Mutations in a minibinder against CsoR

The target is the bacterial copper-sensing transcriptional repressor CsoR.

Target sequence: MGSHHKHHKSVINRLARIEGHVRSIKEMASNHRDCGDLLIQIAAARSALDNVGKLILKDHLRECVVEGVESGNKDKVLADLEEALNQFIR

Starting binder sequence: SESERTVARLQGIFSKVERIFGIPGSPELKEFRREAQEVPDAVDTASAQELALRGLQVLLDQAEATVQ

In silico complex, binder last:
């Protein structure tokens, strides 16, 4: 399934809700709903995805920190943290 | 210097975590910056990395509450 981190079930549940929300937006567009209404719903879906991404990022960063403390390869830990953060912020 | 480059990398990491998770005013970043400014050559690379890793653990614990 996914990685075994603290928020695994929450990530799956939130993604399932976002999937349904996007499906609803598709139906709204098919029914010629107002563009303003569609944009509101798209913004909400984007925000929900961003929040799921934050959960995943937090767990990944914590794993990087734990490995860095245990491994002693601190230059690699810094590089891994920088990469993960930069991928998210883009 | 190597120590100065390491401090800069760690400050960047702290700032990005604080920005992404909305955790302004990290005590660990403030302490890290204070040590680096007062005696730059006294902050060796290993000690700076260990301080930052402990600080990141605290920041990530705080972030836990914000993403609930």
């Amino acid at each position: 399934m996914g990685s075994h981190h603290k928020h695994h079930k929450s990530v799956i549940n939130r993604l399932a809700r976002i999937e349904g929300h996007v499906r609803s937006i598709k139906e709204m567009a098919s029914n010629h709903r107002d563009c303003g209404d569609l944009l509101i719903q798209i913004a909400a879906a984007r925000s929900a995805l961003d929040n799921v991404g934050k959960l995943i990022l937090k767990d990944h960063l914590r794993e990087c920190v734990v490995e860095g403390v245990e491994s002693g390869n601190k230059d690699k830990v810094l590089a891994d943290l920088e990469e993960a953060l930069n991928q998210f912020i883009r | 210097s190597e120590s100065e480059r390491t401090v800069a990398r760690l400050q960047g990491i702290f700032s990005k975590v604080e920005r992404i998770f909305g955790i302004p005013g990290s005590p660990e970043l403030k302490e890290f910056r204070r040590e680096a400014q007062e005696v730059p050559d006294a902050v060796d690379t290993a000690s700076a990395q260990e301080l930052a890793l402990r600080g990141l653990q605290v920041l990530l614990d705080q972030a836990e509450a914000t993403v609930q």

All structures and binding outcomes here come from computation, and none has been measured.

1. With the starting binder as the template, R9Y, I13F, Q49Y and L56V give a large predicted loss. In the template, Arg9 on helix 1 forms a salt bridge with target Glu82, and Ile13 sits among target Leu78, Leu81, Glu82 and Leu85. Tyrosine gives up the charge, and phenylalanine may crowd the leucines. The variant cannot be placed reliably on the target, so these reasons are inferences from the old contacts.

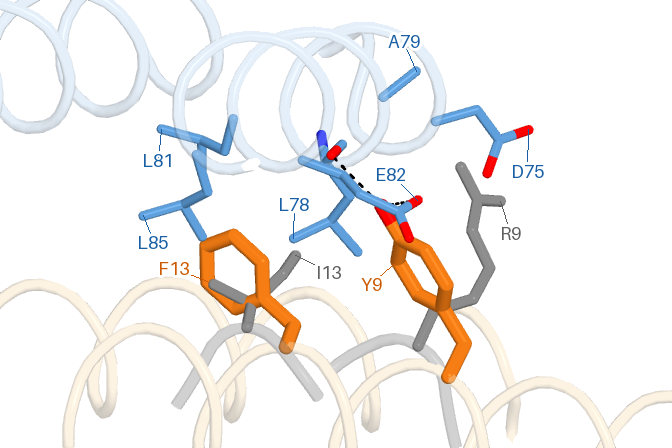
R9Y and I13F near target Leu78, Glu82 and Leu85, with old side chains gray, new ones orange and target residues blue. Here and below, any dashes link polar atoms that lie close in one sampled model; the text goes by what most predictions agree on, which may be fewer bonds.

2. K16Q, V17I, Q49E and V67T leave computed binding about the same. Binder Gln16 still lies against target Leu85 and Ile89 but lacks lysine's hydrogen bond to Asn86, while the larger Ile17 reaches target Leu61. Binder Glu49 keeps target Lys74 and loses Leu78, and hydrogen bonds to target His7 and Arg14 disappear. These contacts may be minor, or the changes may offset each other. The template stays.

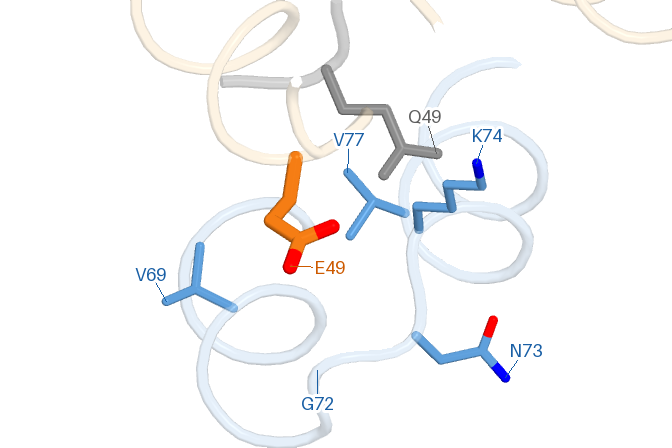
Q49E near target Val69, Lys74 and Val77, with the old binder laid onto the new pose.

3. The combination of R9L, L53F and E64K is computed to be unfavorable. Leucine cannot replace Arg9 in its salt bridge to target Glu82. On binder helix 3, Glu64 pairs with target Lys58, so reversing its charge may bring repulsion, and L53F adds bulk beside target Val65. No dependable pose emerges to separate these effects.

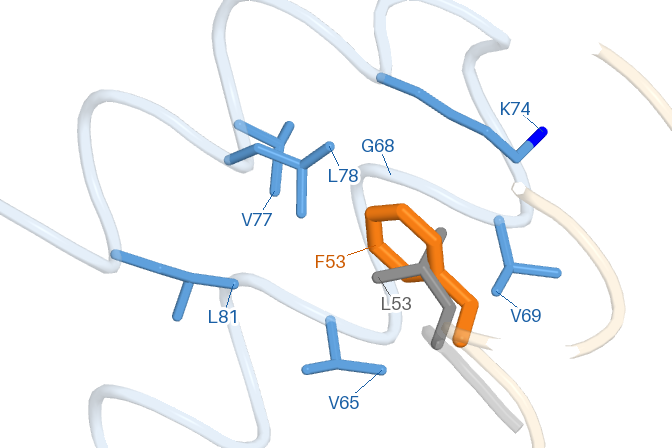
L53F beside target Val65, Gly68 and Val69.

4. With I13L, F21Q and Q49E, computed binding goes down sharply. The template's Phe21, on helix 1, rests against target Lys54, Leu57 and Lys58, where a ring can cover both the leucine and the lysines' carbon chains. Glutamine probably does this poorly, and I13L changes the branching of a closely surrounded side chain. The new contacts are uncertain, but Q49E was tolerated in variant 2, which points toward the other mutations.

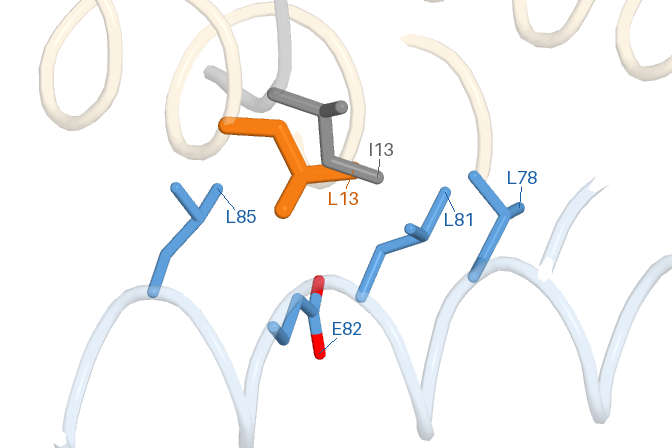
I13L among target Leu78, Leu81, Glu82 and Leu85.

5. A variant carrying I13S, I20W, Q49Y and L53R is much less likely to bind, by the model. Binder Ile20 normally fits against target Lys54, Leu57, Phe88 and Ile89, a space that may not take tryptophan. Ser13 and Arg53 also bring polar groups to positions facing the target's leucines and Val65. Any of these could explain why the binder finds no settled placement.

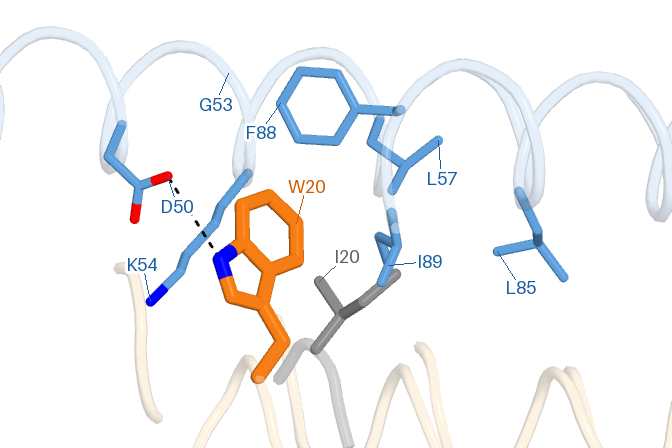
I20W near target Lys54, Leu57, Phe88 and Ile89.

6. R9H, F21I and E50D produce a large predicted loss. Histidine is shorter than arginine and mostly neutral, making it a poor partner for target Glu82. Isoleucine keeps binder position 21 hydrophobic but lacks the broad ring that meets target Leu57. Binder Glu50 only grazes target Lys74 and seems a less likely cause, though the modelled complex is too uncertain to tell.

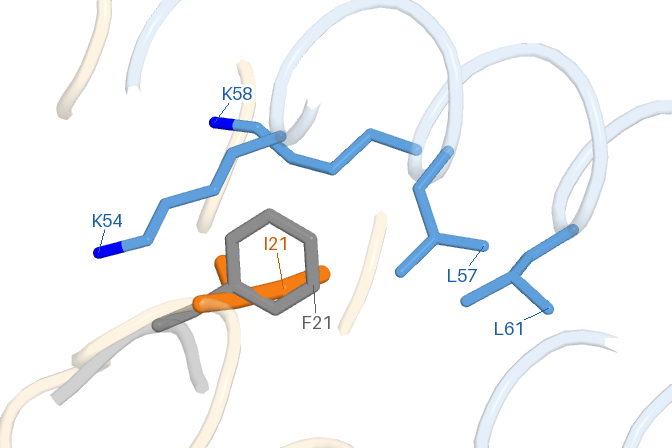
F21I beside target Lys54, Leu57 and Lys58.

7. Together, I20W, F21Q, A46Q and Q49E are computed to be strongly unfavorable. The template's Ile20 and Phe21 both contact target Leu57, so enlarging one and making the other polar plausibly disrupts their shared hydrophobic patch. Ala46, in a binder loop, hardly reaches target Lys74. The variant has no trustworthy pose from which to read new contacts.

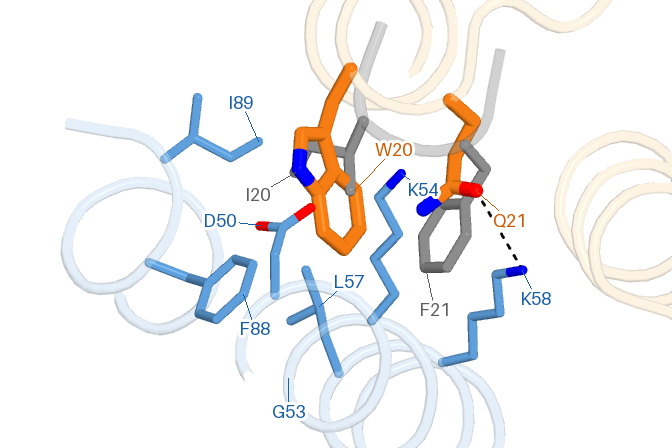
I20W and F21Q near target Lys54, Leu57 and Phe88.

8. Computed binding goes down with I20E, D61W and V67L. Glutamate at binder position 20 would put a charge against target Leu57, Phe88 and Ile89, which offer little to compensate for lost hydration. D61W also removes a salt bridge from helix 3 to target Arg62. The variant's placement is unresolved, leaving the role of the V67L loop mutation unknown.

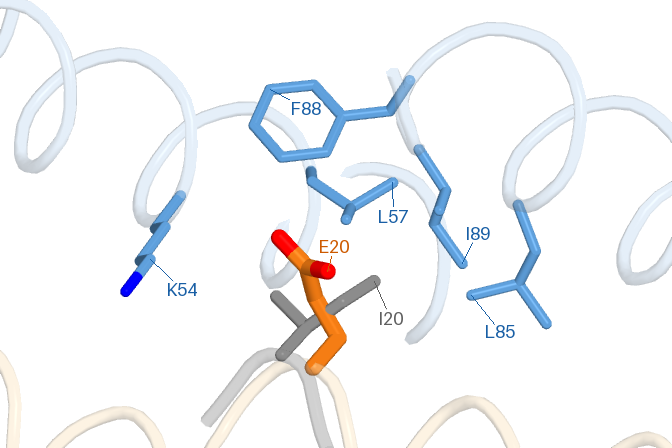
I20E near target Leu57, Phe88 and Ile89.

9. K16M, E31K, Q49D and E64D make no appreciable difference to predicted binding. Binder Met16 preserves the packing against target Leu85 and Ile89 without the hydrogen bond to Asn86. Binder Asp49 gains a salt bridge to target Lys74, and Asp64 pairs with target Lys58 and Arg62 while losing His7. Position 31, on binder helix 2, stays out of the interface. The added salt bridges bring no net benefit, and the template is kept.

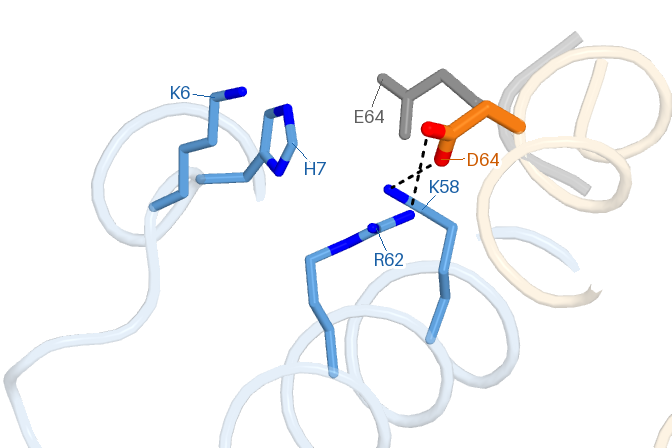
E64D near target His7, Lys58 and Arg62.

10. R9K, V17S, L60F and E64D make the design less likely to bind, by the model. The template's Val17 touches target Leu85, and its Leu60, on helix 3, lies against target Lys58, Leu61 and Arg62. Serine offers less hydrophobic surface, phenylalanine may fit poorly, and Lys9 keeps its charge with less reach toward target Glu82. Without a reliable complex, the cause remains open.

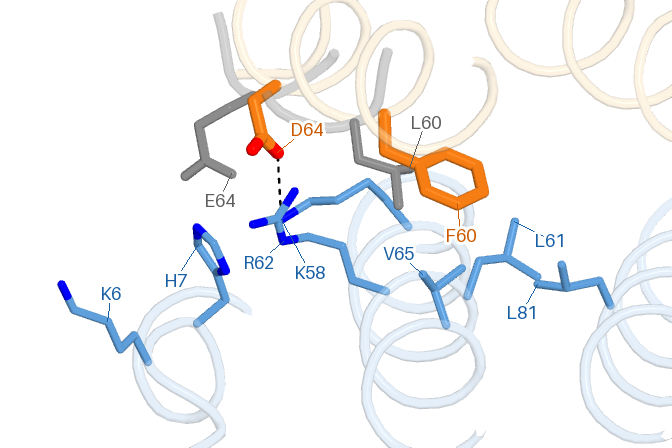
L60F and E64D near target Lys58, Leu61 and Arg62.

11. K16R, I20T, Q49E and V67T yield a predicted loss. Binder Thr20 retains only target Phe88, giving up Leu57, Ile89 and Lys54, including the backbone hydrogen bond. Arg16 keeps the bond to target Asn86 but loses Ile89, and binder Ile13 slips off target Leu85. A new hydrogen bond from Thr67 to target Lys58 does not make up the difference. Since Q49E and V67T were tolerated in variant 2, thinner packing along helix 1 is the likely explanation.

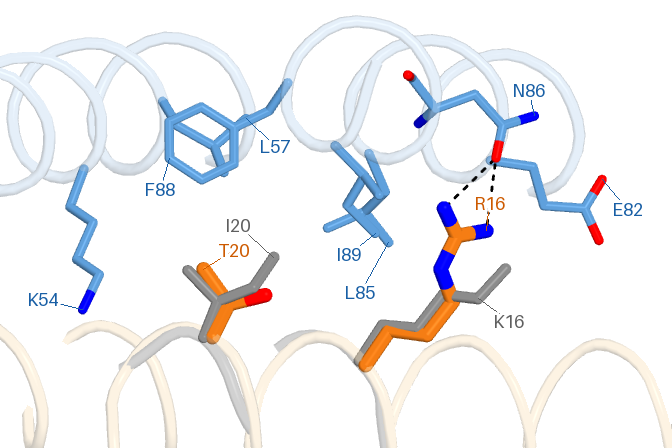
I20T and K16R near target Leu57, Asn86, Phe88 and Ile89.

12. For R9H, Q49E, L53H and L60G, the computed result is unfavorable. Glycine removes the side chain that meets target Leu61 and may loosen binder helix 3. His53 is a more polar neighbor for target Val65, and His9 probably forfeits the salt bridge to target Glu82. This reading rests on the template, since the variant's contacts are undetermined.

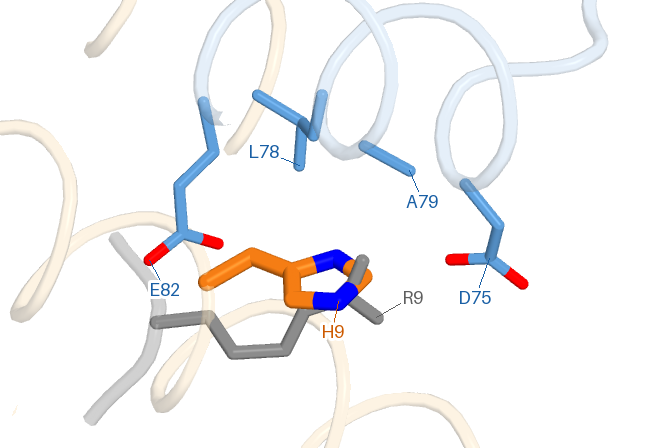
R9H near target Asp75, Leu78 and Glu82.

13. I20F, Q49L, L53F and L60E lower computed binding. Glu60 could in principle pair with target Lys58 or Arg62, but it would also replace hydrophobic contact with target Leu61. The rings at binder positions 20 and 53 may fit less well than the aliphatic side chains they replace. The model offers no firm arrangement to test either idea.

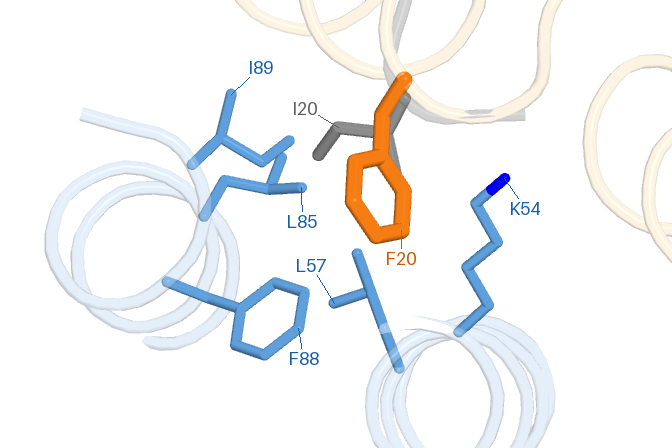
I20F beside target Leu57, Phe88 and Ile89.

14. E2D, K16Q, D44G and Q62F give a large predicted gain. Binder Asp2 forms a salt bridge with target Lys74, and Phe62 leans on target Lys58, where neither old residue had a lasting contact. Gln16 keeps target Leu85 and Ile89 but drops the bond to Asn86. Gly44 makes no steady contact, though it may let its loop adjust. Along helix 3, binder Ala52, Leu56 and Leu59 gain target Lys74, Val77 and Leu81 respectively, while Gln49 and Leu53 lose their former packing. This reseating may matter, but no mutation can take sole credit. The variant becomes the template.

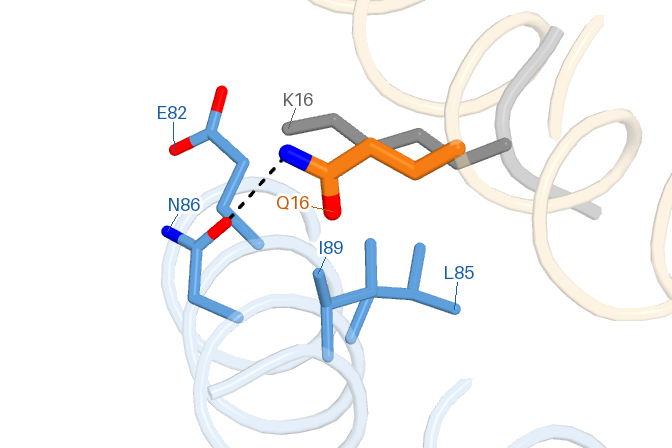
K16Q near target Leu85, Asn86 and Ile89.

15. With D2E, R5D, Q16K and Q68N, computed binding goes down. Binder Glu2 maintains the salt bridge to target Lys74, and Lys16 regains the hydrogen bond to target Asn86. Binder positions 5 and 68 have no stable contact before or after. Elsewhere, packing is lost between binder Ile20 and target Lys54, and between binder Leu59 and target Leu81. Contacts at the mutated sites do not explain the result, and the template remains variant 14.

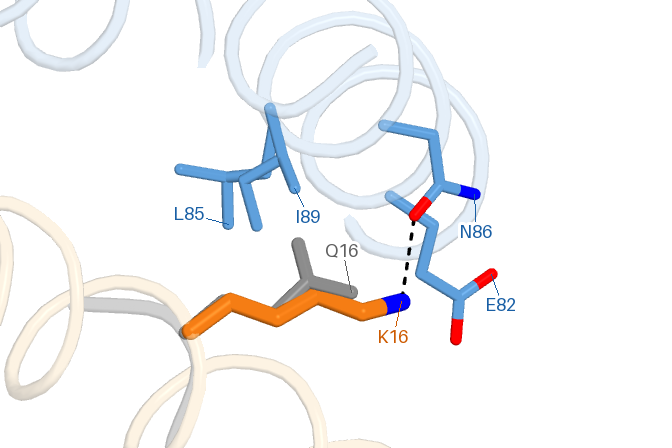
Q16K near target Leu85, Asn86 and Ile89.

16. I13V, F21M and L56T are computed to be strongly unfavorable. Valine shortens the binder's reach toward target Leu81 and Leu85, methionine replaces the ring against target Leu57, and threonine brings a hydroxyl toward target Val65 and Val77. The complex is poorly defined, but the result suggests that modest reductions in hydrophobic filling can together be costly.

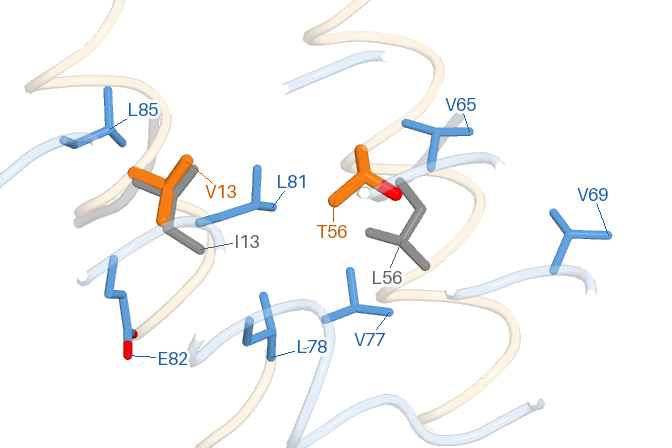
I13V and L56T near target Val65, Val77, Leu81 and Leu85.

17. I13Y, R19H, F62Y and V67S leave the design far less likely to bind, by the model. Tyr13 would push a large ring and a hydroxyl among the target's leucines, a plausible cause given the other variants at this position. The template's Arg19 only brushes target Ile89, but Phe62 meets target Lys58 and Val67 meets target Leu55 and Lys58, so those mutations may contribute. New contacts cannot be assigned with confidence.

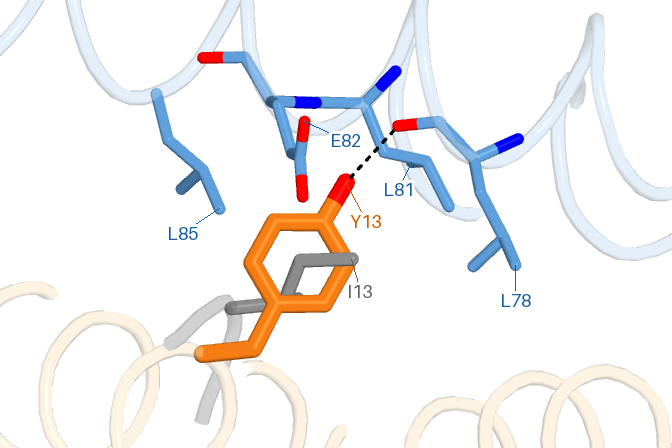
I13Y among target Leu78, Leu81, Glu82 and Leu85.

18. Computed binding goes up with R5D, P40I and L59A. Binder Ala59, on helix 3, touches target Leu61, whereas Leu59 touched Leu81. Positions 5 and 40 remain without steady target contacts, although replacing proline may stabilize binder helix 2. Binder Arg9 gains a hydrogen bond to the backbone of target Asp75, and Gln49 reaches target Gly72. Against this, binder Asp2 nears the like-charged Asp75, Leu10 and Ile13 leave target Leu78, and Phe21 leaves target Lys58. The smaller alanine may let the helices resettle, but the contacts give no clear cause. All three mutations enter the template.

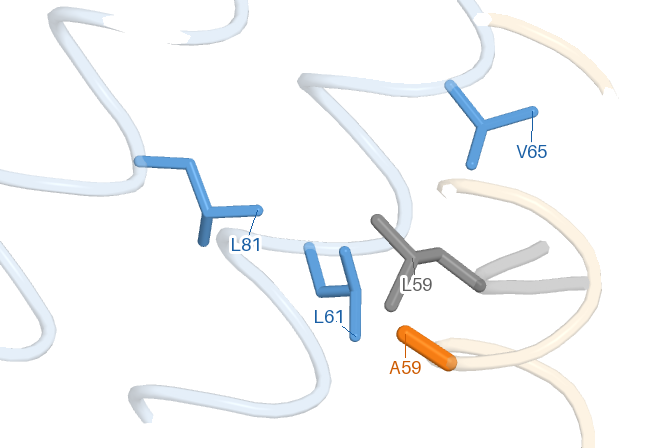
L59A near target Leu61, Val65 and Leu81.

The best design is variant 18, a large predicted gain over the start with a confidently modelled interface. It carries E2D, R5D, K16Q, P40I, D44G, L59A and Q62F.

Final binder sequence: SDSEDTVARLQGIFSQVERIFGIPGSPELKEFRREAQEVIDAVGTASAQELALRGLQVALDFAEATVQ

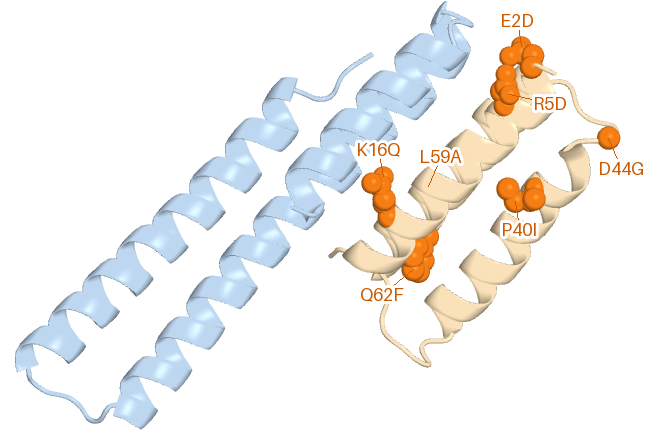
The whole final complex, with the target pale blue, the binder pale orange and side chains that differ from the start as orange spheres.

The predictions favor a binder that covers the target's hydrophobic helical surface with closely fitted side chains. On binder helix 1, that means Ile13 against target Leu81 and Leu85, Val17 against Leu85, Ile20 against Leu57, Phe88 and Ile89, and an aromatic Phe21 against Lys54 and Leu57. On helix 3, they favor leucines at 53, 56 and 60, facing target Val69, Leu78 and Leu61 respectively, and accommodate a small residue at 59.

Around this core, the favored design pairs binder Arg9 with target Asp75 and Glu82, and acidic residues at 2 and 64 with target Lys74 and Arg62. Binder positions 16 and 49 tolerate some variety, and extra salt bridges do not assure a predicted gain. Both gains leave the core residues unchanged and include mutations outside the interface.

The predictions argue most strongly against replacing Ile13 or Phe21, even with other hydrophobic residues. They also disfavor polar or aromatic residues at binder positions 20, 53 and 60, smaller ones at 56, and replacing Arg9. Because every variant combines several mutations, these preferences are inferred from recurring patterns.